Mutating a minibinder against a DUF3842 family protein

The starting design is a helical minibinder of 77 residues, set against the loops and helices of a DUF3842 family protein from Spirochaetota. Every structure and binding outcome here comes from computation rather than experiment.

Target sequence: MKTAIVIIDGMGGGIGVQLVGRVKEICGNAEVIAIGTNAVAAERMVKAGAHRGAAGENAVRVAAKTASFILGPIGIVIADSMMGEITRVMAEAVLSSPGERILLPLQQEHFFIAGLEALSLARMIDKAMDILKERLEKGSV

Starting binder: MKTQKEYDELFDKMAKKLIKNGTLKQMKSMIYLMENAFGIEYPTSDPKIIKQEKKDFPKAFKAYEKLYKLYEKKKKQ

Modelled complex:
């Protein structure tokens, strides 16, 4: 079966849009599935080149079950993040996925992640692409 | 369900409130939130990305730029 790379984002979807573009550059044979917490994020990611898109809580639940990889900002596993757009059901579905999760630890004012190197967003995305490429070369776990 | 215009107006309103009456902590948090929403780091992000976000969220992006500049000025005090 085809490798399914699920990209999840909310709010304006700007991170997700960039991830779609970068994944398409490095994984030409993978299916890129864009899931928005809302329709705006989903539409923008599809416009950026995702093969399929959907929005909403059930879309996250369904896509997470079949994902080979899930990419997105770390907020997708934090209930009530993204101005409340990430539900507990969404976060649980992402964490329960059989796929591998590659999460961008974006700067947060309200907490710190100990041991985290201070990286620009562009560098975080570069590192996420390095991880994805390495894992694809090793095959599924 | 919010439209793209409604997101533009929401972020614009939130940023303008903090420009008027925000603490440094509130401004910093809003800057992070908006940068995450746009997928940018101002002013160093790829100009193509900035151009796209300005096109998609013109009111919000303009307010974000003003908030960013005000925050940078005030944190030096």
């Amino acid at each position: 079966m085809k490798t399914a790379i699920v990209i999840i984002d909310g709010m304006g979807g700007g991170i997700g849009v960039q991830l779609v573009g970068r994944v398409k550059e490095i994984c030409g044979n993978a299916e890129v599935i864009a899931i928005g917490t809302n329709a705006v994020a989903a539409e923008r990611m599809v416009k950026a080149g995702a093969h399929r898109g959907a929005a909403g809580e059930n879309a996250v639940r369904v896509a997470a079950k079949t994902a080979s990889f899930i990419l997105g900002p770390i907020g997708i596993v934090i209930a009530d993040s993204m101005m409340g757009e990430i539900t507990r059901v969404m976060a649980e579905a992402v964490l329960s996925s059989p796929g591998e999760r590659i999460l961008l630890p974006l700067q947060q004012e309200h907490f710190f992640i100990a041991g985290l190197e201070a990286l620009s967003l562009a560098r975080m995305i570069d590192k996420a692409m390095d991880i994805l490429k390495e894992r694809l070369e090793k095959g599924s776990v | 369900m919010k439209t793209q215009k409604e997101y533009d107006e929401l972020f614009d309103k939130m940023a303008k409130k903090l420009i008027k009456n925000g603490t440094l902590k509130q401004m910093k948090s809003m800057i992070y939130l908006m940068e995450n929403a746009f997928g940018i780091e101002y002013p160093t992000s790829d100009p193509k990305i900035i151009k796209q976000e300005k096109k998609d969220f013109p009111k919000a992006f303009k307010a974000y730029e003003k908030l960013y500049k005000l925050y940078e000025k005030k944190k030096k005090q």

The binder's Tyr7, Phe11, Met14, Leu33 and Ala37 gather around a hydrophobic patch formed by target Met11 and Met83. The backbone at binder Ala37 and Gly39 hydrogen-bonds to target Gly14 and Gln18, respectively, while binder Glu41 reaches target Ser120 and Leu121. From helix 3, the binder's Glu53 and Asp56 form salt bridges with target Arg44. Each round mutates the working design, meaning the best one so far.

Round 1. Q: Is Thr3Ile+Tyr7Asp likely to make the binder stickier toward the target? A: No, it is predicted to be far less sticky, and the pair is dropped. Thr3, in the opening loop, only grazes target Val40. Tyr7, in helix 1, rests against target Met11, Asn38 and Val40 and hydrogen-bonds to Asn38 and Glu85. The mutant cannot be placed reliably on the target. An aspartate near acidic Glu85 is a plausible cause, though this round does not separate the mutations.

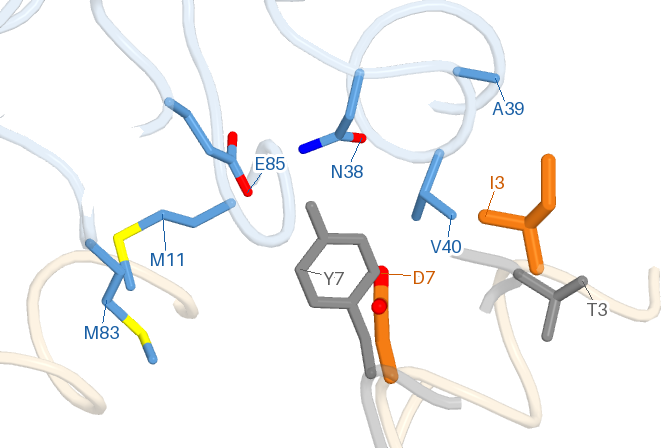
Thr3Ile+Tyr7Asp, with old side chains in gray, new ones in orange, and target residues including Met11, Asn38, Val40 and Glu85 in blue. Only one of the repeated predictions is pictured each time, with dashes for its possible hydrogen bonds; the text counts only contacts that most of the models share.

Round 2. Q: Tyr32Asn: good idea or bad idea for binding? A: Neither, really. Predicted binding holds steady, and Tyr32 stays. This helix 2 tyrosine lies against target Gln107 and hydrogen-bonds to it, whereas the shorter asparagine hardly reaches. Binder Ser29 also loses touch with target Glu109, while binder Met1 picks up target Asn38. The bond to Gln107 appears dispensable.

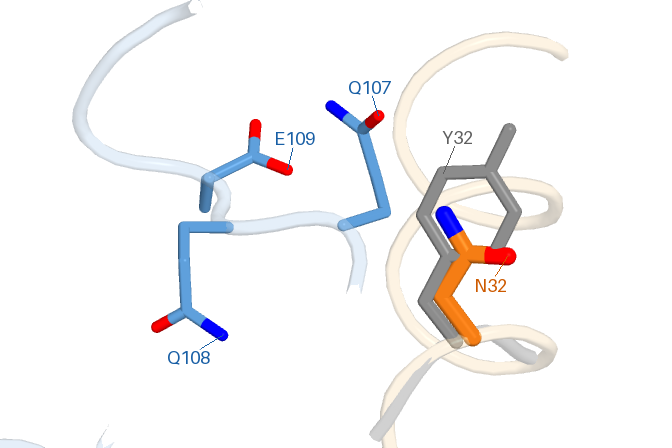
Tyr32Asn beside target Gln107, Gln108 and Glu109.

Round 3. Q: Imagine a binder that differs from the working design only by Gly39Glu+Glu41Asn. How would its affinity compare? A: Its predicted affinity is far lower, so neither is kept. Both positions lie in the loop after helix 2, where the Gly39 backbone bonds to target Gln18 and Glu41 bonds to the backbone of target Leu121. No convincing bound arrangement remains. The loop may need glycine's small size and backbone freedom, or asparagine may be too short to replace glutamate.

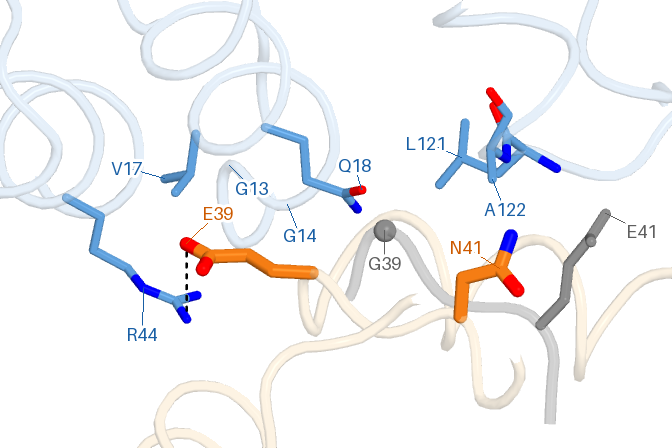
Gly39Glu+Glu41Asn with target Gly13, Gly14, Gln18 and Leu121.

Round 4. Q: Would you expect Tyr7Gly+Glu41Gln to loosen the binder's hold? A: No, the modelled hold is about the same, and the working design stands. Glycine gives up the tyrosine's contacts, and binder Gln4 leaves target Val40, but binder Met1 settles onto target Met11, Asn38 and Val40, perhaps compensating. Gln41 matches glutamate's length, preserving both the contact with target Ser120 and Leu121 and the bond to the Leu121 backbone. That suggests position 41 can do without a charge.

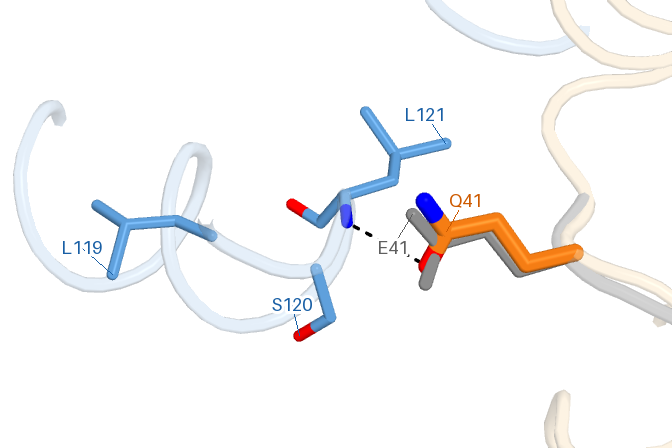
Glu41Gln beside target Leu119, Ser120 and Leu121.

Round 5. Q: Is Ser29Asn likely to make the binder stickier? A: No, predicted binding is essentially unchanged, and serine remains. Either small polar side chain in helix 2 leans on target Glu109, so the swap seems to offer little that is new. Binder Met1 gains a contact with target Asn38, to no evident benefit.

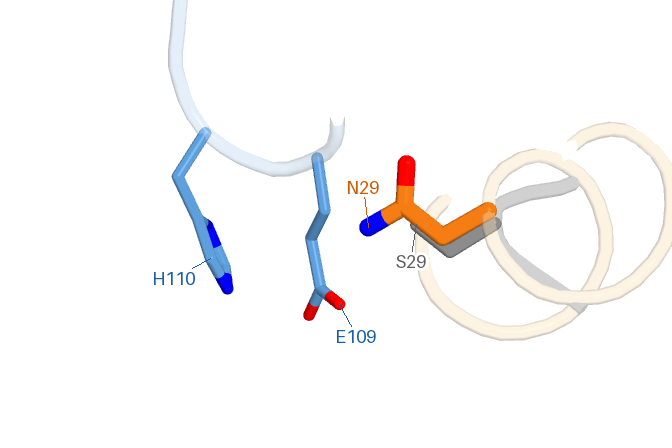
Ser29Asn near target Glu109 and His110.

Round 6. Q: How about Asn36Asp+Phe57Ile, good idea or bad? A: Bad idea; predicted binding drops sharply, and both are discarded. Asn36 in helix 2 touches target Leu106, and Phe57, in the loop after helix 3, lies against target Gly12 and Arg44. The mutant finds no dependable position on the target. Branched isoleucine may fit poorly where a flat ring lay, or aspartate's charge may be costly beside a leucine.

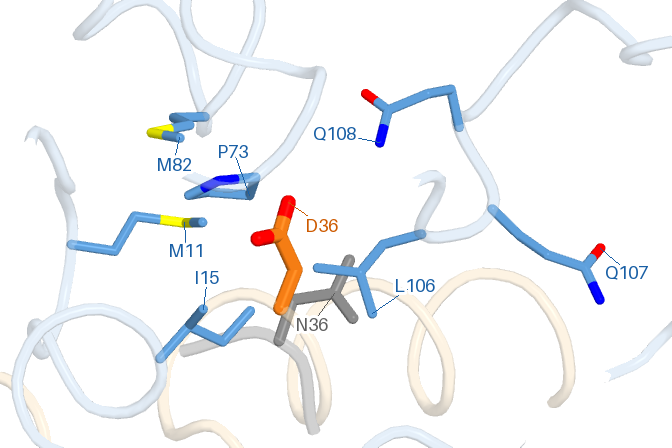
Asn36Asp among target Met11, Ile15, Leu106 and Gln107.

Round 7. Q: Suppose Tyr7Asp is the only difference from the working design. How would affinity compare? A: Computed affinity is far lower, and Tyr7 stays. With no help from Thr3Ile, this mutation leaves the binder without a reliable placement. Since glycine is tolerated here in round 4, losing the ring is probably not the whole explanation. More likely, a negative charge is unwelcome beside target Glu85 and the nonpolar Met11 and Val40.

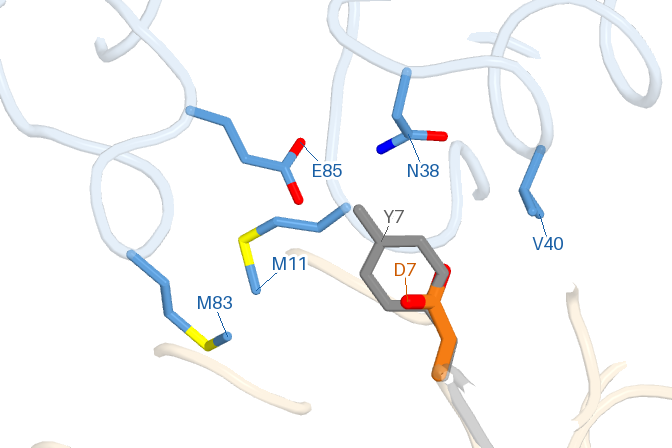
Tyr7Asp with target Met11, Asn38, Val40, Met83 and Glu85.

Round 8. Q: Would you expect Gln26Glu+Ile50Val to loosen the hold? A: No, the pair is predicted to tighten it, and both join the working design. Neither position 26 in helix 2 nor position 50 in helix 3 makes lasting contact with the target, before or after. The contacts do not explain the gain, and neither mutation can be credited alone.

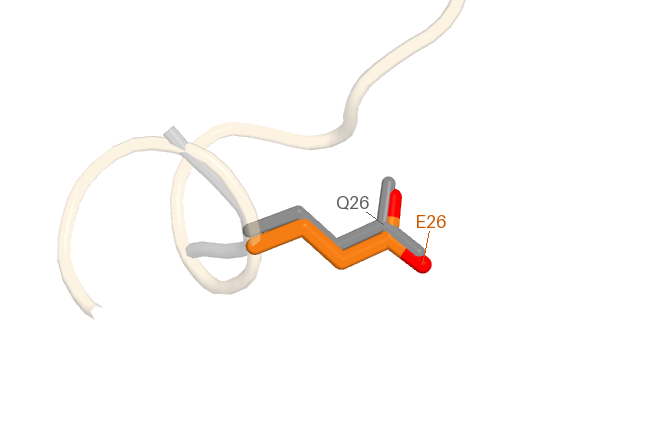
Gln26Glu, with no target residue near enough to draw.

Round 9. Q: Is Gln4Arg likely to make the binder stickier? A: No, it is expected to bind about as well, and is not adopted. Gln4 in helix 1 rests on target Val40, and arginine does the same. The added length and positive charge find no new partner, which may be why little changes.

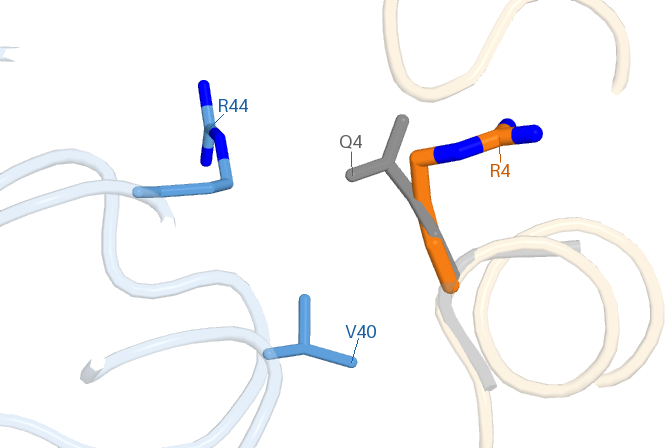
Gln4Arg beside target Val40 and Arg44.

Round 10. Q: And Gln4Phe, good idea or bad? A: Good idea; predicted affinity rises, and Phe4 is carried forward. The ring keeps the contact with target Val40 and extends along that helix to Glu43 and Arg44, while binder Phe57 now reaches Val40 too. Charged side chains have nonpolar stems, and a broad aromatic face probably covers them better than glutamine or arginine can.

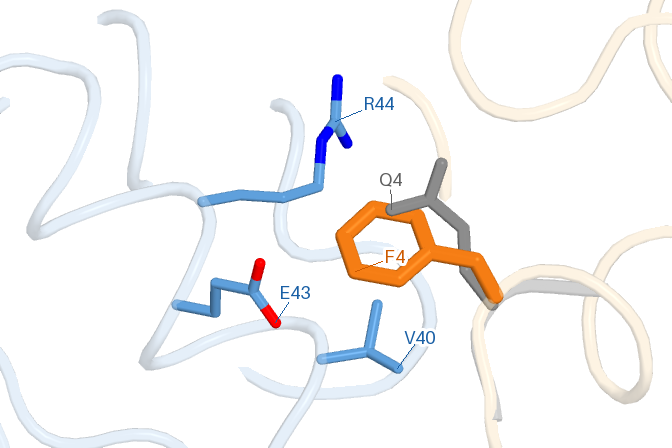
Gln4Phe beside target Val40, Glu43 and Arg44.

Round 11. Q: Picture the working design with Phe11Tyr+Gly39Gln. How would its affinity compare? A: It is far lower in the prediction, and the pair is set aside. Phe11 in helix 1 sits on target Met11 and Met83, and the Gly39 backbone bonds to target Gln18; the mutant has no trustworthy bound structure. Burying a hydroxyl among methionines could be costly, as could crowding the loop. Round 3 adds to the suspicion about Gly39, but it too involves another mutation.

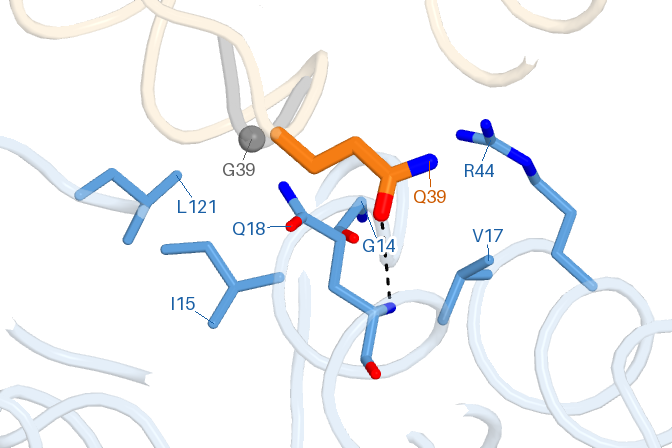
Gly39Gln among target Gly14, Ile15, Gln18 and Leu121.

Round 12. Q: Would you expect Leu10Ile+Ile49Asn to loosen the hold? A: Yes, the modelled hold loosens, so neither is retained. Position 10 in helix 1 only brushes target Met83 with either side chain, and position 49 in helix 3 still meets target Gln18. Asparagine may offer a poorer packing surface than isoleucine, but the unchanged contacts leave the cause open.

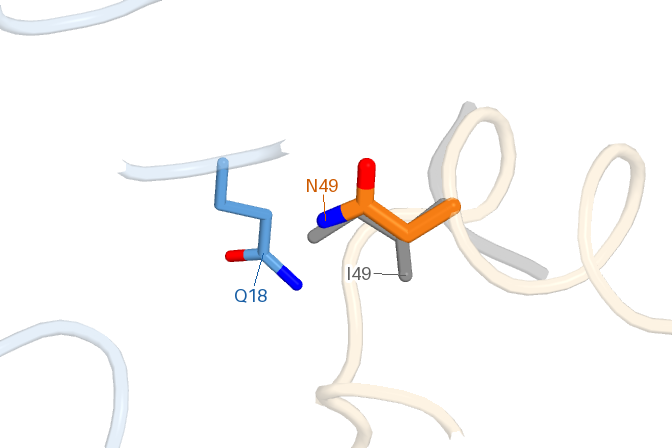
Ile49Asn next to target Gln18.

Round 13. Q: Is Leu33Lys likely to make the binder stickier? A: No, it is predicted to be less sticky, and Leu33 stays. From helix 2, leucine nestles against target Met11 and Met83. Lysine abandons them for a salt bridge with target Glu109. The new charge pair apparently fails to repay the lost hydrophobic packing.

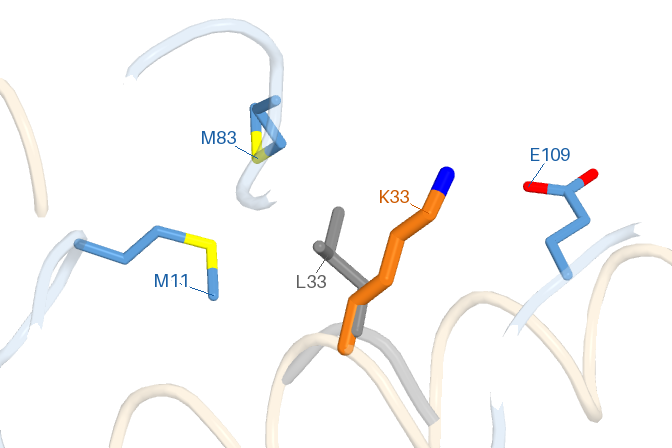
Leu33Lys with target Met11, Met83 and Glu109.

Round 14. Q: Asn36Lys: good idea or bad for binding? A: Bad idea; computed binding drops, and asparagine is retained. Lysine still touches target Leu106, but a backbone hydrogen bond that the working design now makes between its Ala37 and target Gly13 disappears. The long, positive side chain may disturb how the end of helix 2 sits against that target loop.

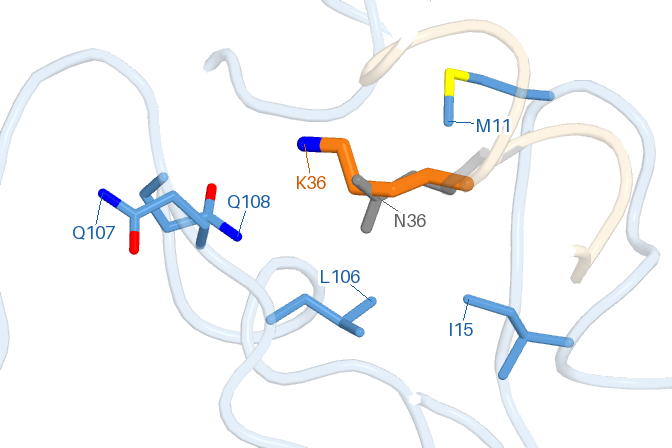
Asn36Lys among target Met11, Ile15, Leu106 and Gln108.

Round 15. Q: Imagine changing the working design only by Phe61Val. How would affinity compare? A: Predicted affinity is higher, and Val61 enters the working design. This helix 4 position has no persistent contact with the target as either residue. A smaller side chain might let the binder's helices settle differently, but the contacts themselves offer no explanation.

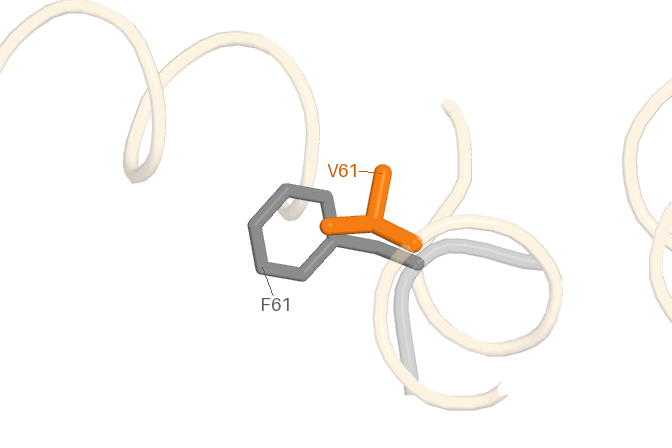
Phe61Val, with no target residue close enough to show.

Round 16. Q: Would you expect Phe11Arg to loosen the hold? A: Yes, it is predicted to loosen greatly, and Phe11 remains. Where the ring presses on target Met11 and Met83, arginine only skims them and Glu85, forming no salt bridge. The backbone bond from binder Ala37 to target Gly13 is also lost. As with Leu33Lys, the methionine patch seems to prefer a nonpolar partner.

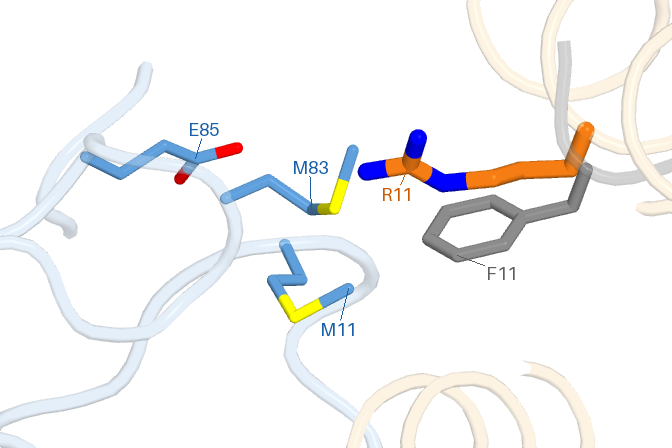
Phe11Arg with target Met11, Met83 and Glu85.

Round 17. Q: Is Glu41Leu likely to make the binder stickier? A: No, it is modelled as far less sticky, and is rejected. Leucine still touches target Leu121, but its side chain cannot hydrogen-bond to that backbone, and it loses target Ser120. A new bond from binder Asn36 to the backbone of target Gln107 does not make up the difference. Given glutamine's showing in round 4, this position probably needs a polar tip with enough reach.

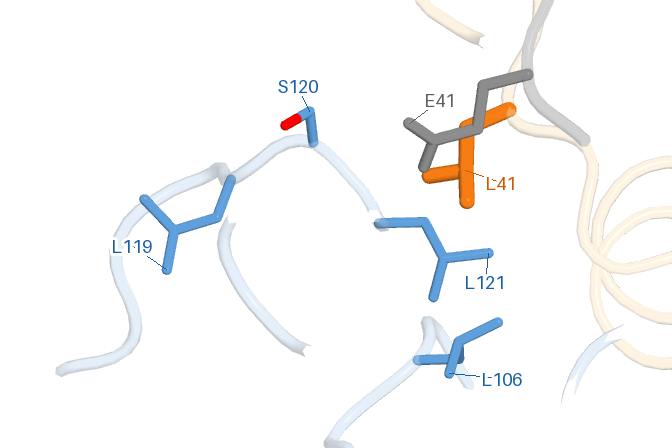
Glu41Leu near target Leu106, Ser120 and Leu121.

Round 18. Q: What about Thr3Asn, good idea or bad? A: Neither; predicted binding holds steady, and Thr3 stays. Both residues make only glancing contact with target Val40 from the opening loop, so there is probably little to gain or lose in this swap.

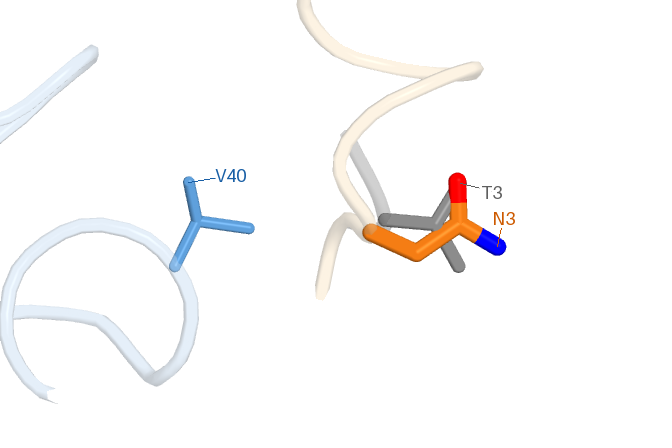
Thr3Asn near target Val40.

Round 19. Q: Suppose the working design carries Asn36Glu. How would its affinity compare? A: Predicted affinity is comparable, and the mutation is not taken up. Glutamate keeps the contact with target Leu106 and adds target Met11. Negative charge alone is therefore an unlikely explanation for round 6, where aspartate's shorter reach or Phe57Ile could be responsible.

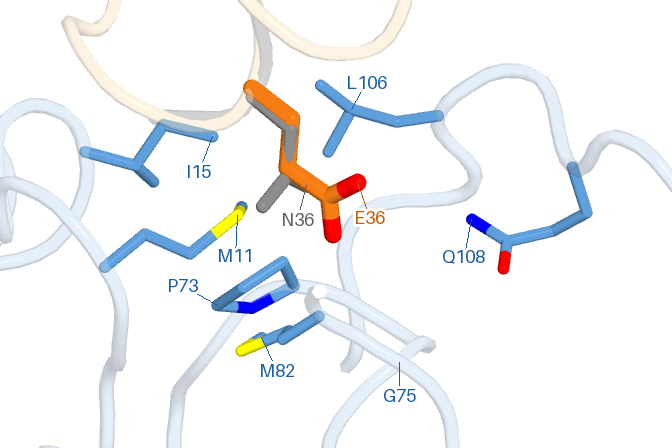
Asn36Glu among target Met11, Ile15, Pro73 and Leu106.

The best design overall carries Gln4Phe+Gln26Glu+Ile50Val+Phe61Val. Its interface is modelled with confidence, and it is predicted to bind far better than the starting design.

Final binder: MKTFKEYDELFDKMAKKLIKNGTLKEMKSMIYLMENAFGIEYPTSDPKIVKQEKKDFPKAVKAYEKLYKLYEKKKKQ

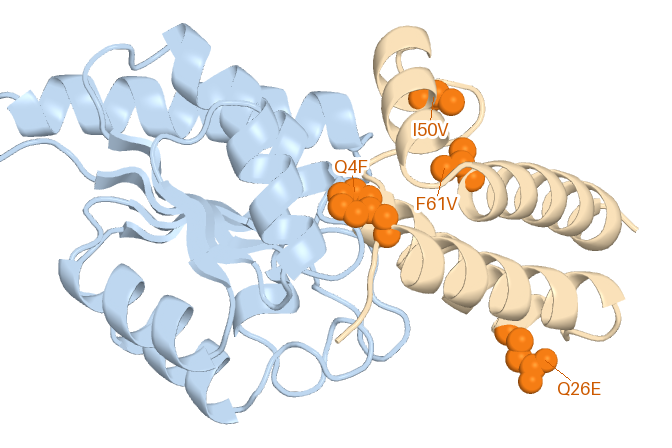
The whole final complex, with the target in pale blue, the binder in pale orange and side chains that differ from the start as orange spheres.

So what does this target want from a binder? The predictions favor hydrophobic side chains at binder positions 11 and 33, covering target Met11 and Met83, and an aromatic ring at position 4, lying across target Val40, Glu43 and Arg44. At position 41 they favor glutamate, or apparently glutamine, to hydrogen-bond to the backbone of target Leu121. They also favor Val61 and the pairing of Glu26 with Val50, for reasons direct contacts do not reveal.

The final binder also keeps backbone bonds from Ala37 to target Gly13 and Gly14, and salt bridges from Glu53 and Asp56 to target Arg44, although no round mutates those positions. Binder Gly39 and Phe57 look worth preserving, on the evidence of paired mutations only. Positions 3, 29 and 32 tolerate asparagine.

The predictions argue against aspartate at binder position 7, even though glycine can be accommodated there. They also argue against positive side chains at 11, 33 or 36, and against trading the polar tip at 41 for a purely hydrophobic one.